Binding a patch of mixed chemistry on a DUF3263 protein

How does a small protein grip a surface that is partly greasy and partly charged? On our target, a DUF3263 domain-containing protein from Rhodococcus sp. NCIMB 12038, hydrophobic side chains sit among acids, an arginine and exposed backbone. A binder has to cover the grease without stranding polar groups that would otherwise be content in water.

The target sequence is: MPDNTNRPPKDIPTARPTTGDTMTSEEQAMLELARIWAPYGGARPGDILVEFGMSPASYYQNVTRILRTVAIWNLPIAERHLIEECAARYSAQPISL

We start from this helical minibinder of 70 residues: PSEAEERFRSYVERAARQPQFRRVVEVILRLAREGLGRLEELKRRYTGLDRLAFEVLGSALLAYLRERAA

Computed backbone of the complex, before any changes:
Amino acid sequence: MPDNTNRPPKDIPTARPTTGDTMTSEEQAMLELARIWAPYGGARPGDILVEFGMSPASYYQNVTRILRTVAIWNLPIAERHLIEECAARYSAQPISL
Amino acid sequence: PSEAEERFRSYVERAARQPQFRRVVEVILRLAREGLGRLEELKRRYTGLDRLAFEVLGSALLAYLRERAA
Repeated sequence: MPDNTNRPPKDIPTARPTTGDTMTSEEQAMLELARIWAPYGGARPGDILVEFGMSPASYYQNVTRILRTVAIWNLPIAERHLIEECAARYSAQPISL
Repeated sequence: PSEAEERFRSYVERAARQPQFRRVVEVILRLAREGLGRLEELKRRYTGLDRLAFEVLGSALLAYLRERAA
């Protein structure tokens, strides 16, 4: 499934500096949910599911990709580390078990 | 409406916007009408993302029905 072929350009009035692509509205929503919940142990699986149709593991893989490619300059380092810590939990313990 | 009812309705509405969860939503709404007797049996029939959706919506439904019965 190609990630970039079905997305028209989004009109984003305050785009952050990026290394390659503009951040889509969906990517902005994903990052924002991760930012809100990072101090509290991470986004809730139910909210992730109903908003994005993803498992928490898949969602945090996408958030990590977004941080690497588009959003780096606008996040305090501590906040980025909290998000990455949440992502690491789901990578170390996939959905199974 | 109670907090549990609002959360259940919100999750159902949001999940129903995603075509991949349409069947799970339909089953959950049927359980809401007919009672929870088959909840665990039906949950075992789902795998992967559908199972997660069933668990999330089913848990919200259970909370709603428990509050209503109290």

The structures are all models, so take every effect on binding as a prediction. Substitutions are always in the binder, and each variant is compared with its parent, the best design up to that point.

Here is the binder carrying tyrosine 11 to serine, which is predicted to bind far worse than the parent. In the first helix, Tyr11 lies against target Gly46 and Val50 and hydrogen-bonds to Asp47. With serine, the model finds no convincing complex. Serine keeps a hydroxyl, so the likely losses are the ring's surface and reach.

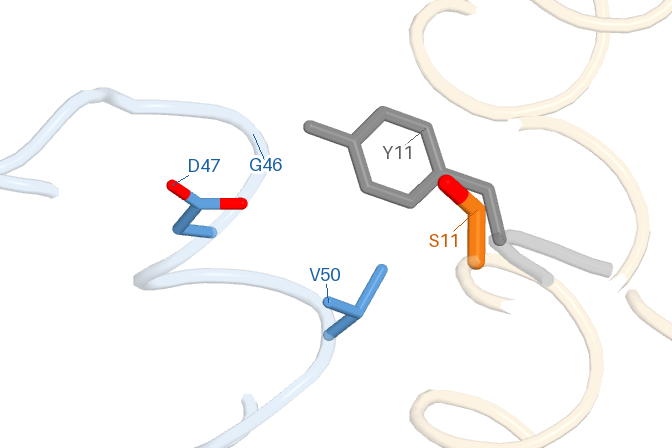
Tyrosine 11 to serine beside target Gly46, Asp47 and Val50, with the old side chain gray, the new one orange and the target blue. Only one of the repeated predictions is pictured each time, with dashes for its possible hydrogen bonds; the description keeps to bonds found in a majority of the models.

What glutamine 18 to arginine and leucine 52 to methionine do together is boost predicted binding. From its loop, Gln18 hydrogen-bonds to the backbone of target Leu49, Val50 and Gly53. Arginine bonds to the Glu51 backbone instead and lays its long chain against Val50, Phe52 and Gly53. In the fourth helix, Met52 keeps target Ser55 and trades Leu49 for Pro56. Either substitution could be responsible, and both pass into the new parent.

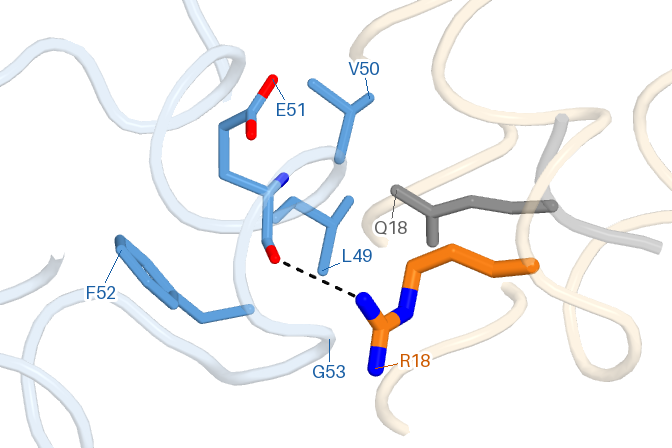
Glutamine 18 to arginine, with target Leu49 through Gly53.

Under arginine 7 to glutamate, leucine 49 to phenylalanine, glutamate 55 to glutamine and valine 56 to isoleucine, predicted binding is much worse. No reliable complex emerges. In the parent, binder Leu49 rests on target Met54 and Ser55, and binder Val56 on target Gly46 and Leu49. Larger side chains might crowd those spots, but we cannot single out a cause.

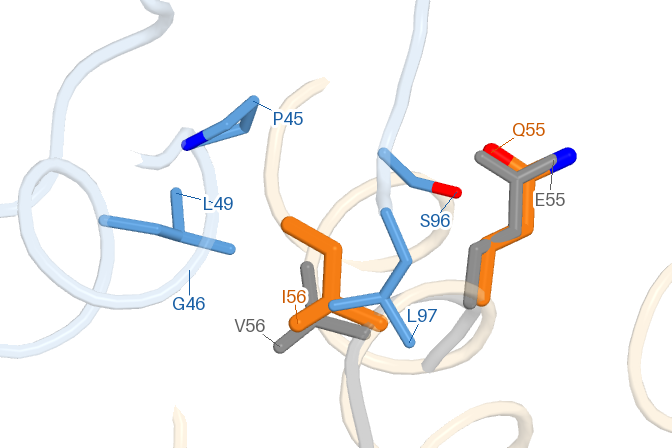
Valine 56 to isoleucine and glutamate 55 to glutamine, laid onto the parent's pose near target Pro45, Gly46, Leu49, Ser96 and Leu97.

Take the binder with leucine 49 to lysine alone, which is computed to fall far short of the parent. The model cannot place it with any certainty. In this parent, giving up leucine's hydrophobic contact with target Met54 and Ser55 for a flexible, charged chain appears costly.

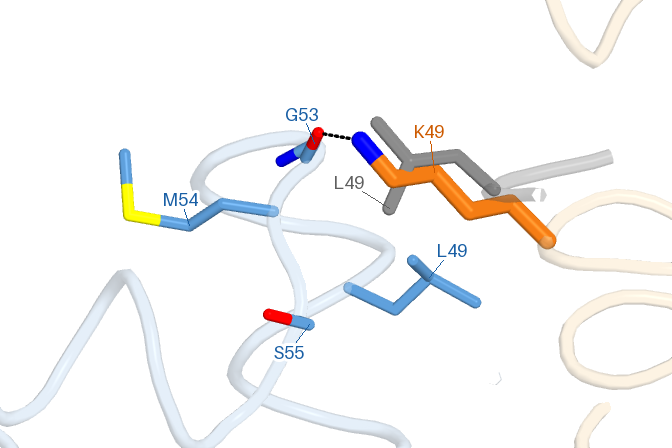
Leucine 49 to lysine, with target Leu49, Gly53, Met54 and Ser55.

What arginine 7 to lysine does, basically, is leave predicted binding about where it was. Arg7, in the first helix, touches target Arg44 despite their like charges. Lysine loses the touch and keeps the nearby positive charge, which suggests that the touch is worth little. We keep arginine.

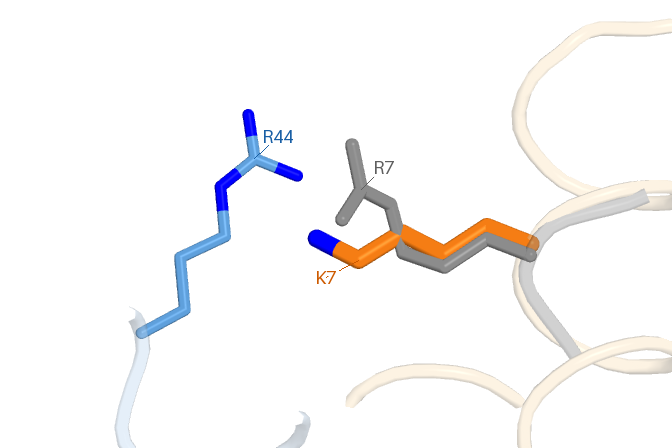
Arginine 7 to lysine, next to target Arg44.

With arginine 18 to asparagine and aspartate 50 to tyrosine, modelled binding is far weaker. There is no trustworthy complex to inspect. Asparagine is probably too short to follow arginine along target Val50 to Gly53. Binder Asp50 has no lasting target contact, though a bulky ring there could do its own damage.

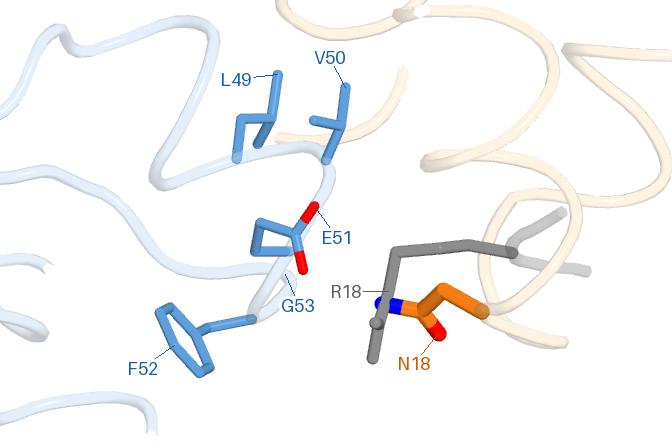
Arginine 18 to asparagine, with target Leu49 through Gly53.

This variant carries arginine 18 to asparagine, glutamine 20 to arginine, aspartate 50 to threonine and serine 59 to glycine, and is expected to underperform the parent badly. Its placement is unresolved. Binder Gln20 only grazes target Gly53, and Asp50 and Ser59 have no steady partners, so suspicion falls again on losing Arg18. Glycine may also loosen the fourth helix.

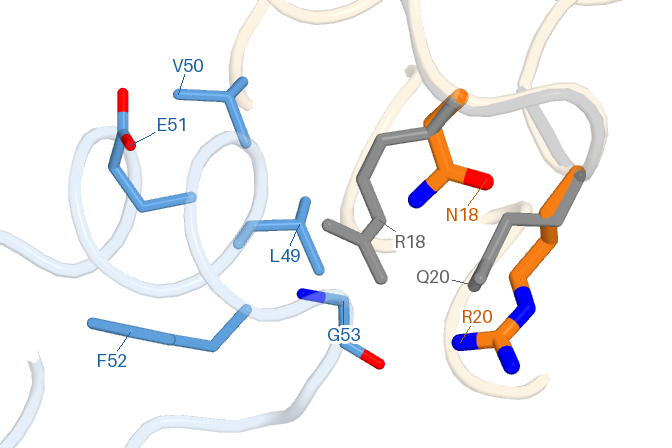
Arginine 18 to asparagine and glutamine 20 to arginine, laid onto the parent's pose by target Leu49 through Gly53.

The effect of tyrosine 11 to histidine with methionine 52 to lysine is to cut predicted binding sharply. The model settles on no clear arrangement. Histidine's smaller ring may not span target Gly46, Asp47 and Val50, while lysine brings a charge to where methionine lies on target Ser55 and Pro56.

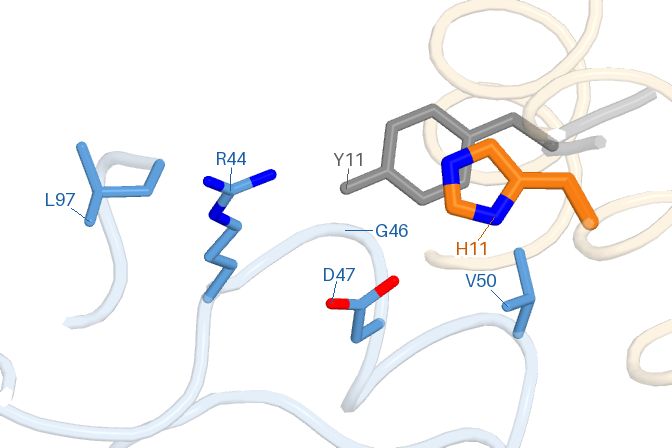
Tyrosine 11 to histidine, with target Arg44, Gly46, Asp47, Val50 and Leu97.

Under threonine 47 to serine, leucine 49 to lysine, valine 56 to isoleucine and alanine 63 to glutamate, predicted binding is better. Binder Lys49 leaves target Met54 and Ser55 and hydrogen-bonds to the Gly53 backbone. Binder Ile56 keeps target Leu49 and exchanges Gly46 for Pro45, while Ser47 and Glu63 make no steady contact. Elsewhere, binder Met52 moves from target Pro56 to Met54, and binder Leu57 reaches target Leu49.

Remember that this same lysine did very poorly alone. Perhaps the rearranged hydrophobic packing makes up for the missing leucine, though no variant isolates the helpful partner. All four substitutions go forward.

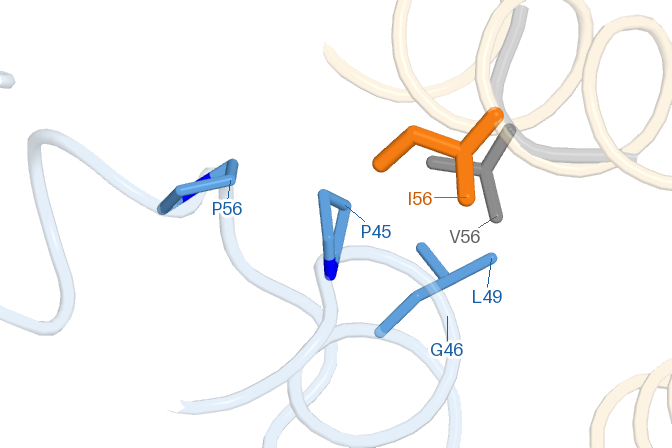
Valine 56 to isoleucine, with the old binder laid onto the new pose near target Pro45, Gly46, Leu49 and Pro56.

Now we have the binder carrying arginine 14 to asparagine and arginine 18 to tyrosine, which is predicted to trail its parent by a wide margin. No credible complex forms in the model. Arg14, in the first helix, makes salt bridges with target Asp47 and Glu51, and Arg18 now bonds to the backbone of Val50 and Glu51. Neither replacement offers this acidic patch a positive charge.

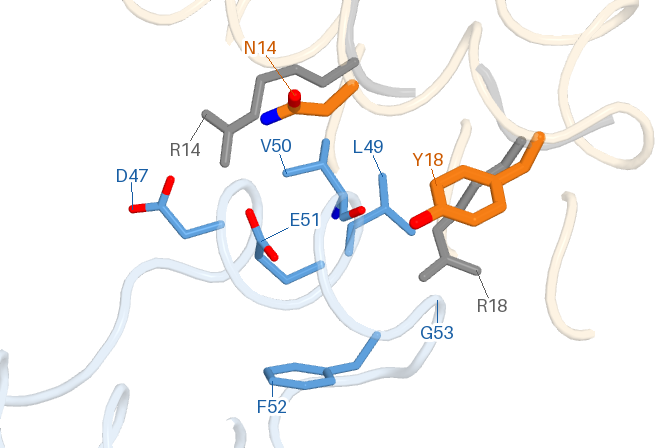
Arginine 18 to tyrosine and arginine 14 to asparagine, laid onto the parent's pose by target Asp47 and Leu49 through Gly53.

What arginine 18 to phenylalanine and glutamate 55 to phenylalanine do is greatly reduce expected binding. The binder's position becomes uncertain. A phenyl ring cannot donate Arg18's hydrogen bonds to the target backbone, and the other ring may fit poorly where binder Glu55 leans on target Leu97.

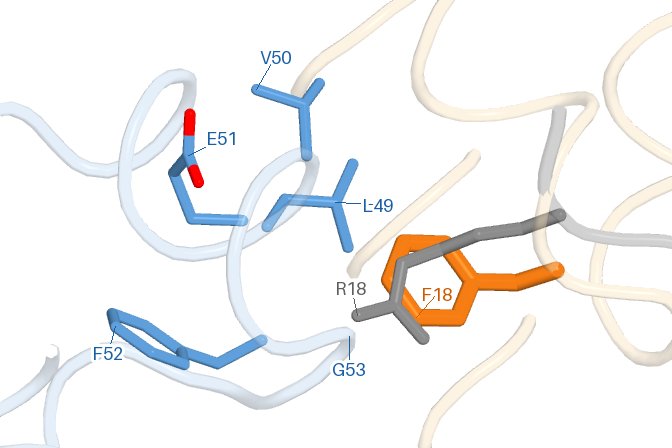
Arginine 18 to phenylalanine, with target Leu49 through Gly53.

With arginine 7 to glutamate and phenylalanine 21 to isoleucine, computed binding is much poorer. On paper, glutamate should suit target Arg44, yet we get no dependable complex. Binder Phe21, in the second helix, covers target Leu49 and Gly53, and a branched chain may be a poor stand-in for a flat ring over glycine. Neither substitution is tested alone.

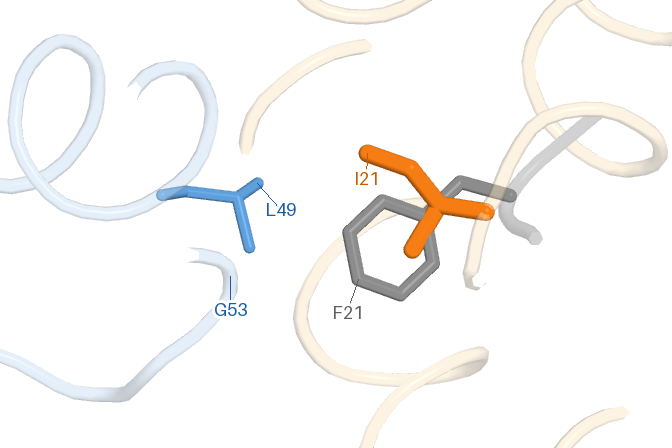
Phenylalanine 21 to isoleucine, over target Leu49 and Gly53.

Here the binder has leucine 36 to serine and methionine 52 to proline, and is predicted to do far worse than the parent. Position 36, in a loop, has no steady target contact either way. Proline abandons Met52's contacts with target Met54 and Ser55 and probably distorts the fourth helix. Binder Lys49 also loses its bond to target Gly53, and binder Arg14 its salt bridge to Asp47.

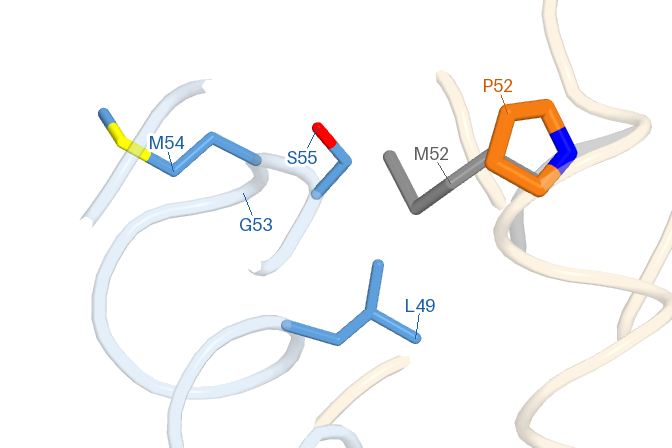
Methionine 52 to proline, with target Leu49, Gly53, Met54 and Ser55.

Together, alanine 4 to proline, arginine 30 to alanine, leucine 42 to glutamate and serine 59 to glycine lower predicted binding steeply. The model cannot seat this variant reliably, and contacts do not explain why, since none of these positions steadily touches the target. Damage to the binder's own helices is plausible.

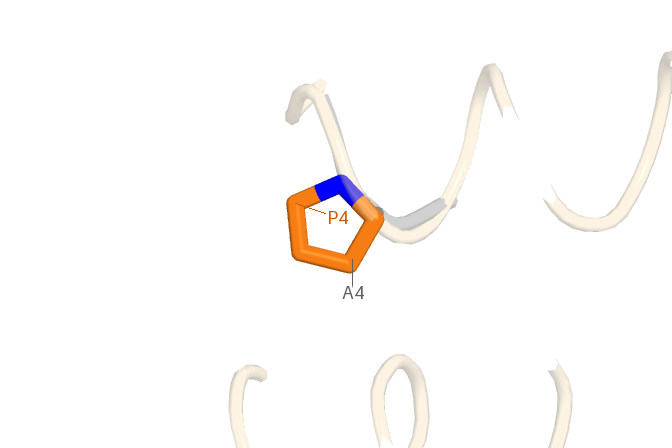
Alanine 4 to proline, laid onto the parent's pose, with no target residue close enough to draw.

Under arginine 14 to tyrosine and alanine 53 to leucine, modelled binding is worse. Tyr14 lies on target Leu49 and Val50, but the salt bridges to Asp47 and Glu51 are gone. Binder Leu53 only brushes target Leu49, which the smaller alanine sat against. The whole binder shifts, and its Arg18 loses its bonds to the target backbone. Added bulk apparently does not repay these polar losses.

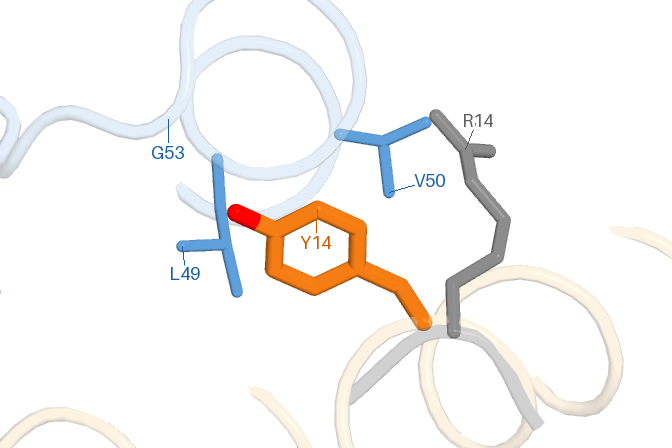
Arginine 14 to tyrosine, with the old binder laid onto the new pose near target Leu49, Val50 and Gly53.

Consider the binder carrying tyrosine 11 to isoleucine and glutamate 55 to serine, which is expected to bind far less well than the parent. No well-defined complex results. Isoleucine lacks both the ring and the hydroxyl that tyrosine presents to target Gly46, Asp47 and Val50, and serine may be too short to reach target Leu97.

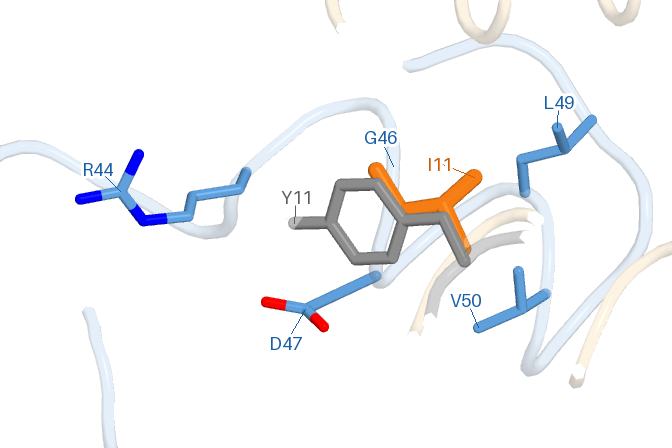
Tyrosine 11 to isoleucine, laid onto the parent's pose by target Arg44, Gly46, Asp47, Leu49 and Val50.

What arginine 7 to alanine, arginine 14 to phenylalanine, arginine 18 to asparagine and glutamate 55 to isoleucine do is reduce predicted binding severely. The modelled placement is unconvincing. Any relief from removing a positive charge near target Arg44 is presumably swamped by losing the arginines that engage target Asp47, Glu51 and the neighboring backbone.

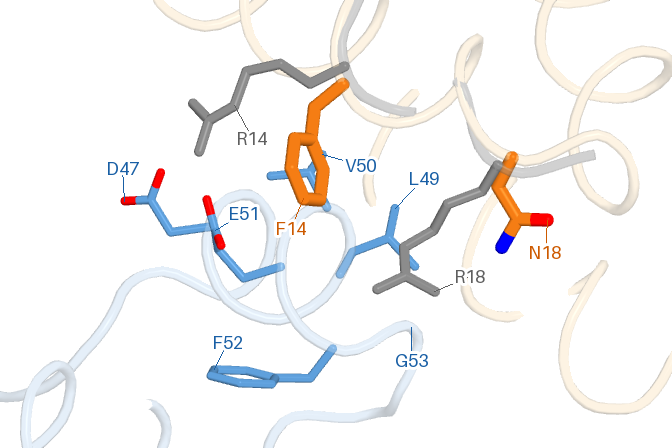
Arginine 14 to phenylalanine and arginine 18 to asparagine, laid onto the parent's pose by target Asp47 and Leu49 through Gly53.

Under alanine 60 to glutamate, predicted binding is better. Alanine, in the fourth helix, has no steady partner, whereas glutamate reaches target Arg44 and forms a salt bridge. Binder Tyr11 gives up its contact with target Val50, evidently an affordable price. This substitution stands alone, so it earns the credit, most likely through that charge pair, and it joins the parent.

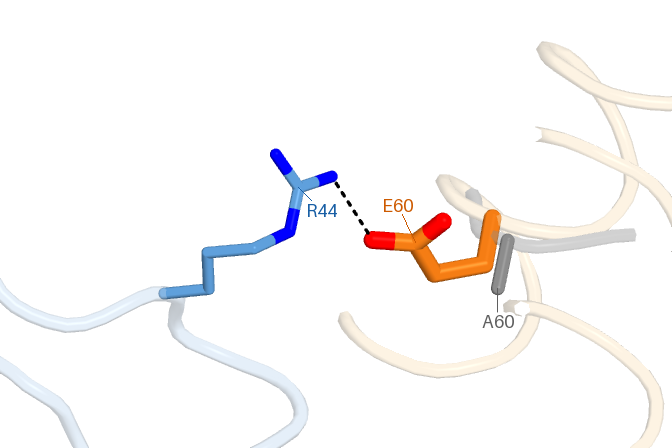
Alanine 60 to glutamate, beside target Arg44.

Here is the binder with arginine 7 to phenylalanine, arginine 14 to histidine, arginine 18 to lysine and glutamate 55 to isoleucine, which is computed to underperform the parent heavily. The model yields no secure complex. Histidine, mostly neutral, is a weak partner for target Asp47 and Glu51. Lysine keeps the charge at 18 but lacks arginine's broad hydrogen-bonding head. The other substitutions may share the blame.

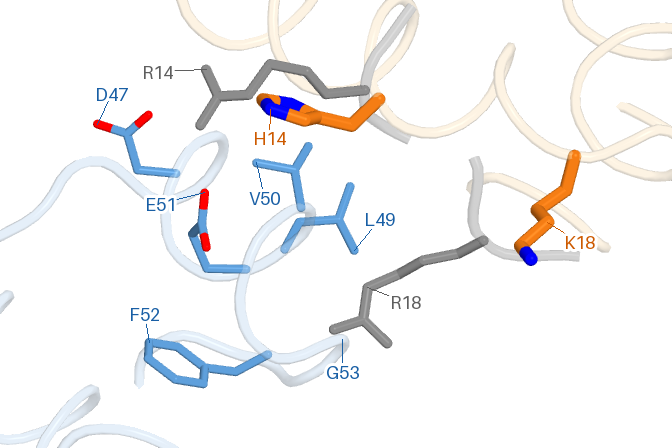
Arginine 18 to lysine and arginine 14 to histidine, laid onto the parent's pose by target Asp47 and Leu49 through Gly53.

The best design overall is therefore the Glu60 variant, which also inherits Arg18, Ser47, Lys49, Met52, Ile56 and Glu63. It is predicted to bind far better than the start, with a confidently modelled interface.

Its sequence is: PSEAEERFRSYVERAARRPQFRRVVEVILRLAREGLGRLEELKRRYSGKDRMAFEILGSELLEYLRERAA

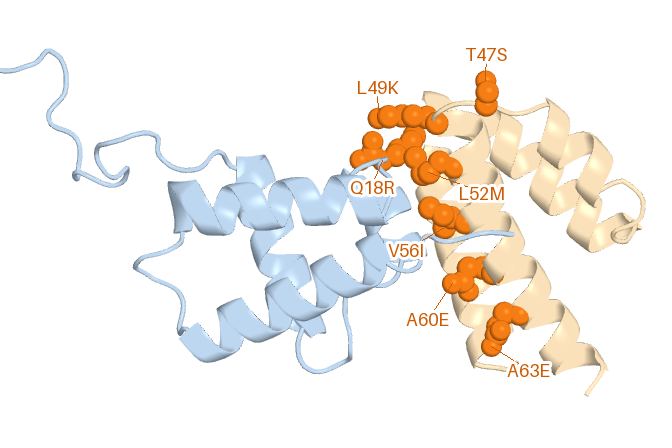
The final complex, with the target pale blue, the binder pale orange and side chains that differ from the start as orange spheres.

So what does this target want? The predictions favor a hydrophobic cover for target Leu49, supplied by binder Phe21, Met52, Ala53, Ile56 and Leu57, with Phe54, Glu55 and Leu62 meeting target Leu97 alongside. Around that cover they favor long polar side chains: an arginine at binder position 14 for target Asp47 and Glu51, an arginine at 18 for the backbone of Val50 and Glu51, and a glutamate at 60 for Arg44. Binder position 11 appears to need tyrosine, whose ring lies over target Gly46 while it hydrogen-bonds to Arg44 and Asp47. Lysine at binder position 49 can bond to the target's Gly53 backbone, but is favored only in the company of other substitutions.

The predictions argue against shrinking binder Tyr11, trading Arg14 or Arg18 for short or aromatic side chains, and putting proline or glycine into the helices. Most of those warnings come from combined substitutions, so hold them more loosely than the single-substitution evidence for keeping tyrosine at 11 and adding glutamate at 60.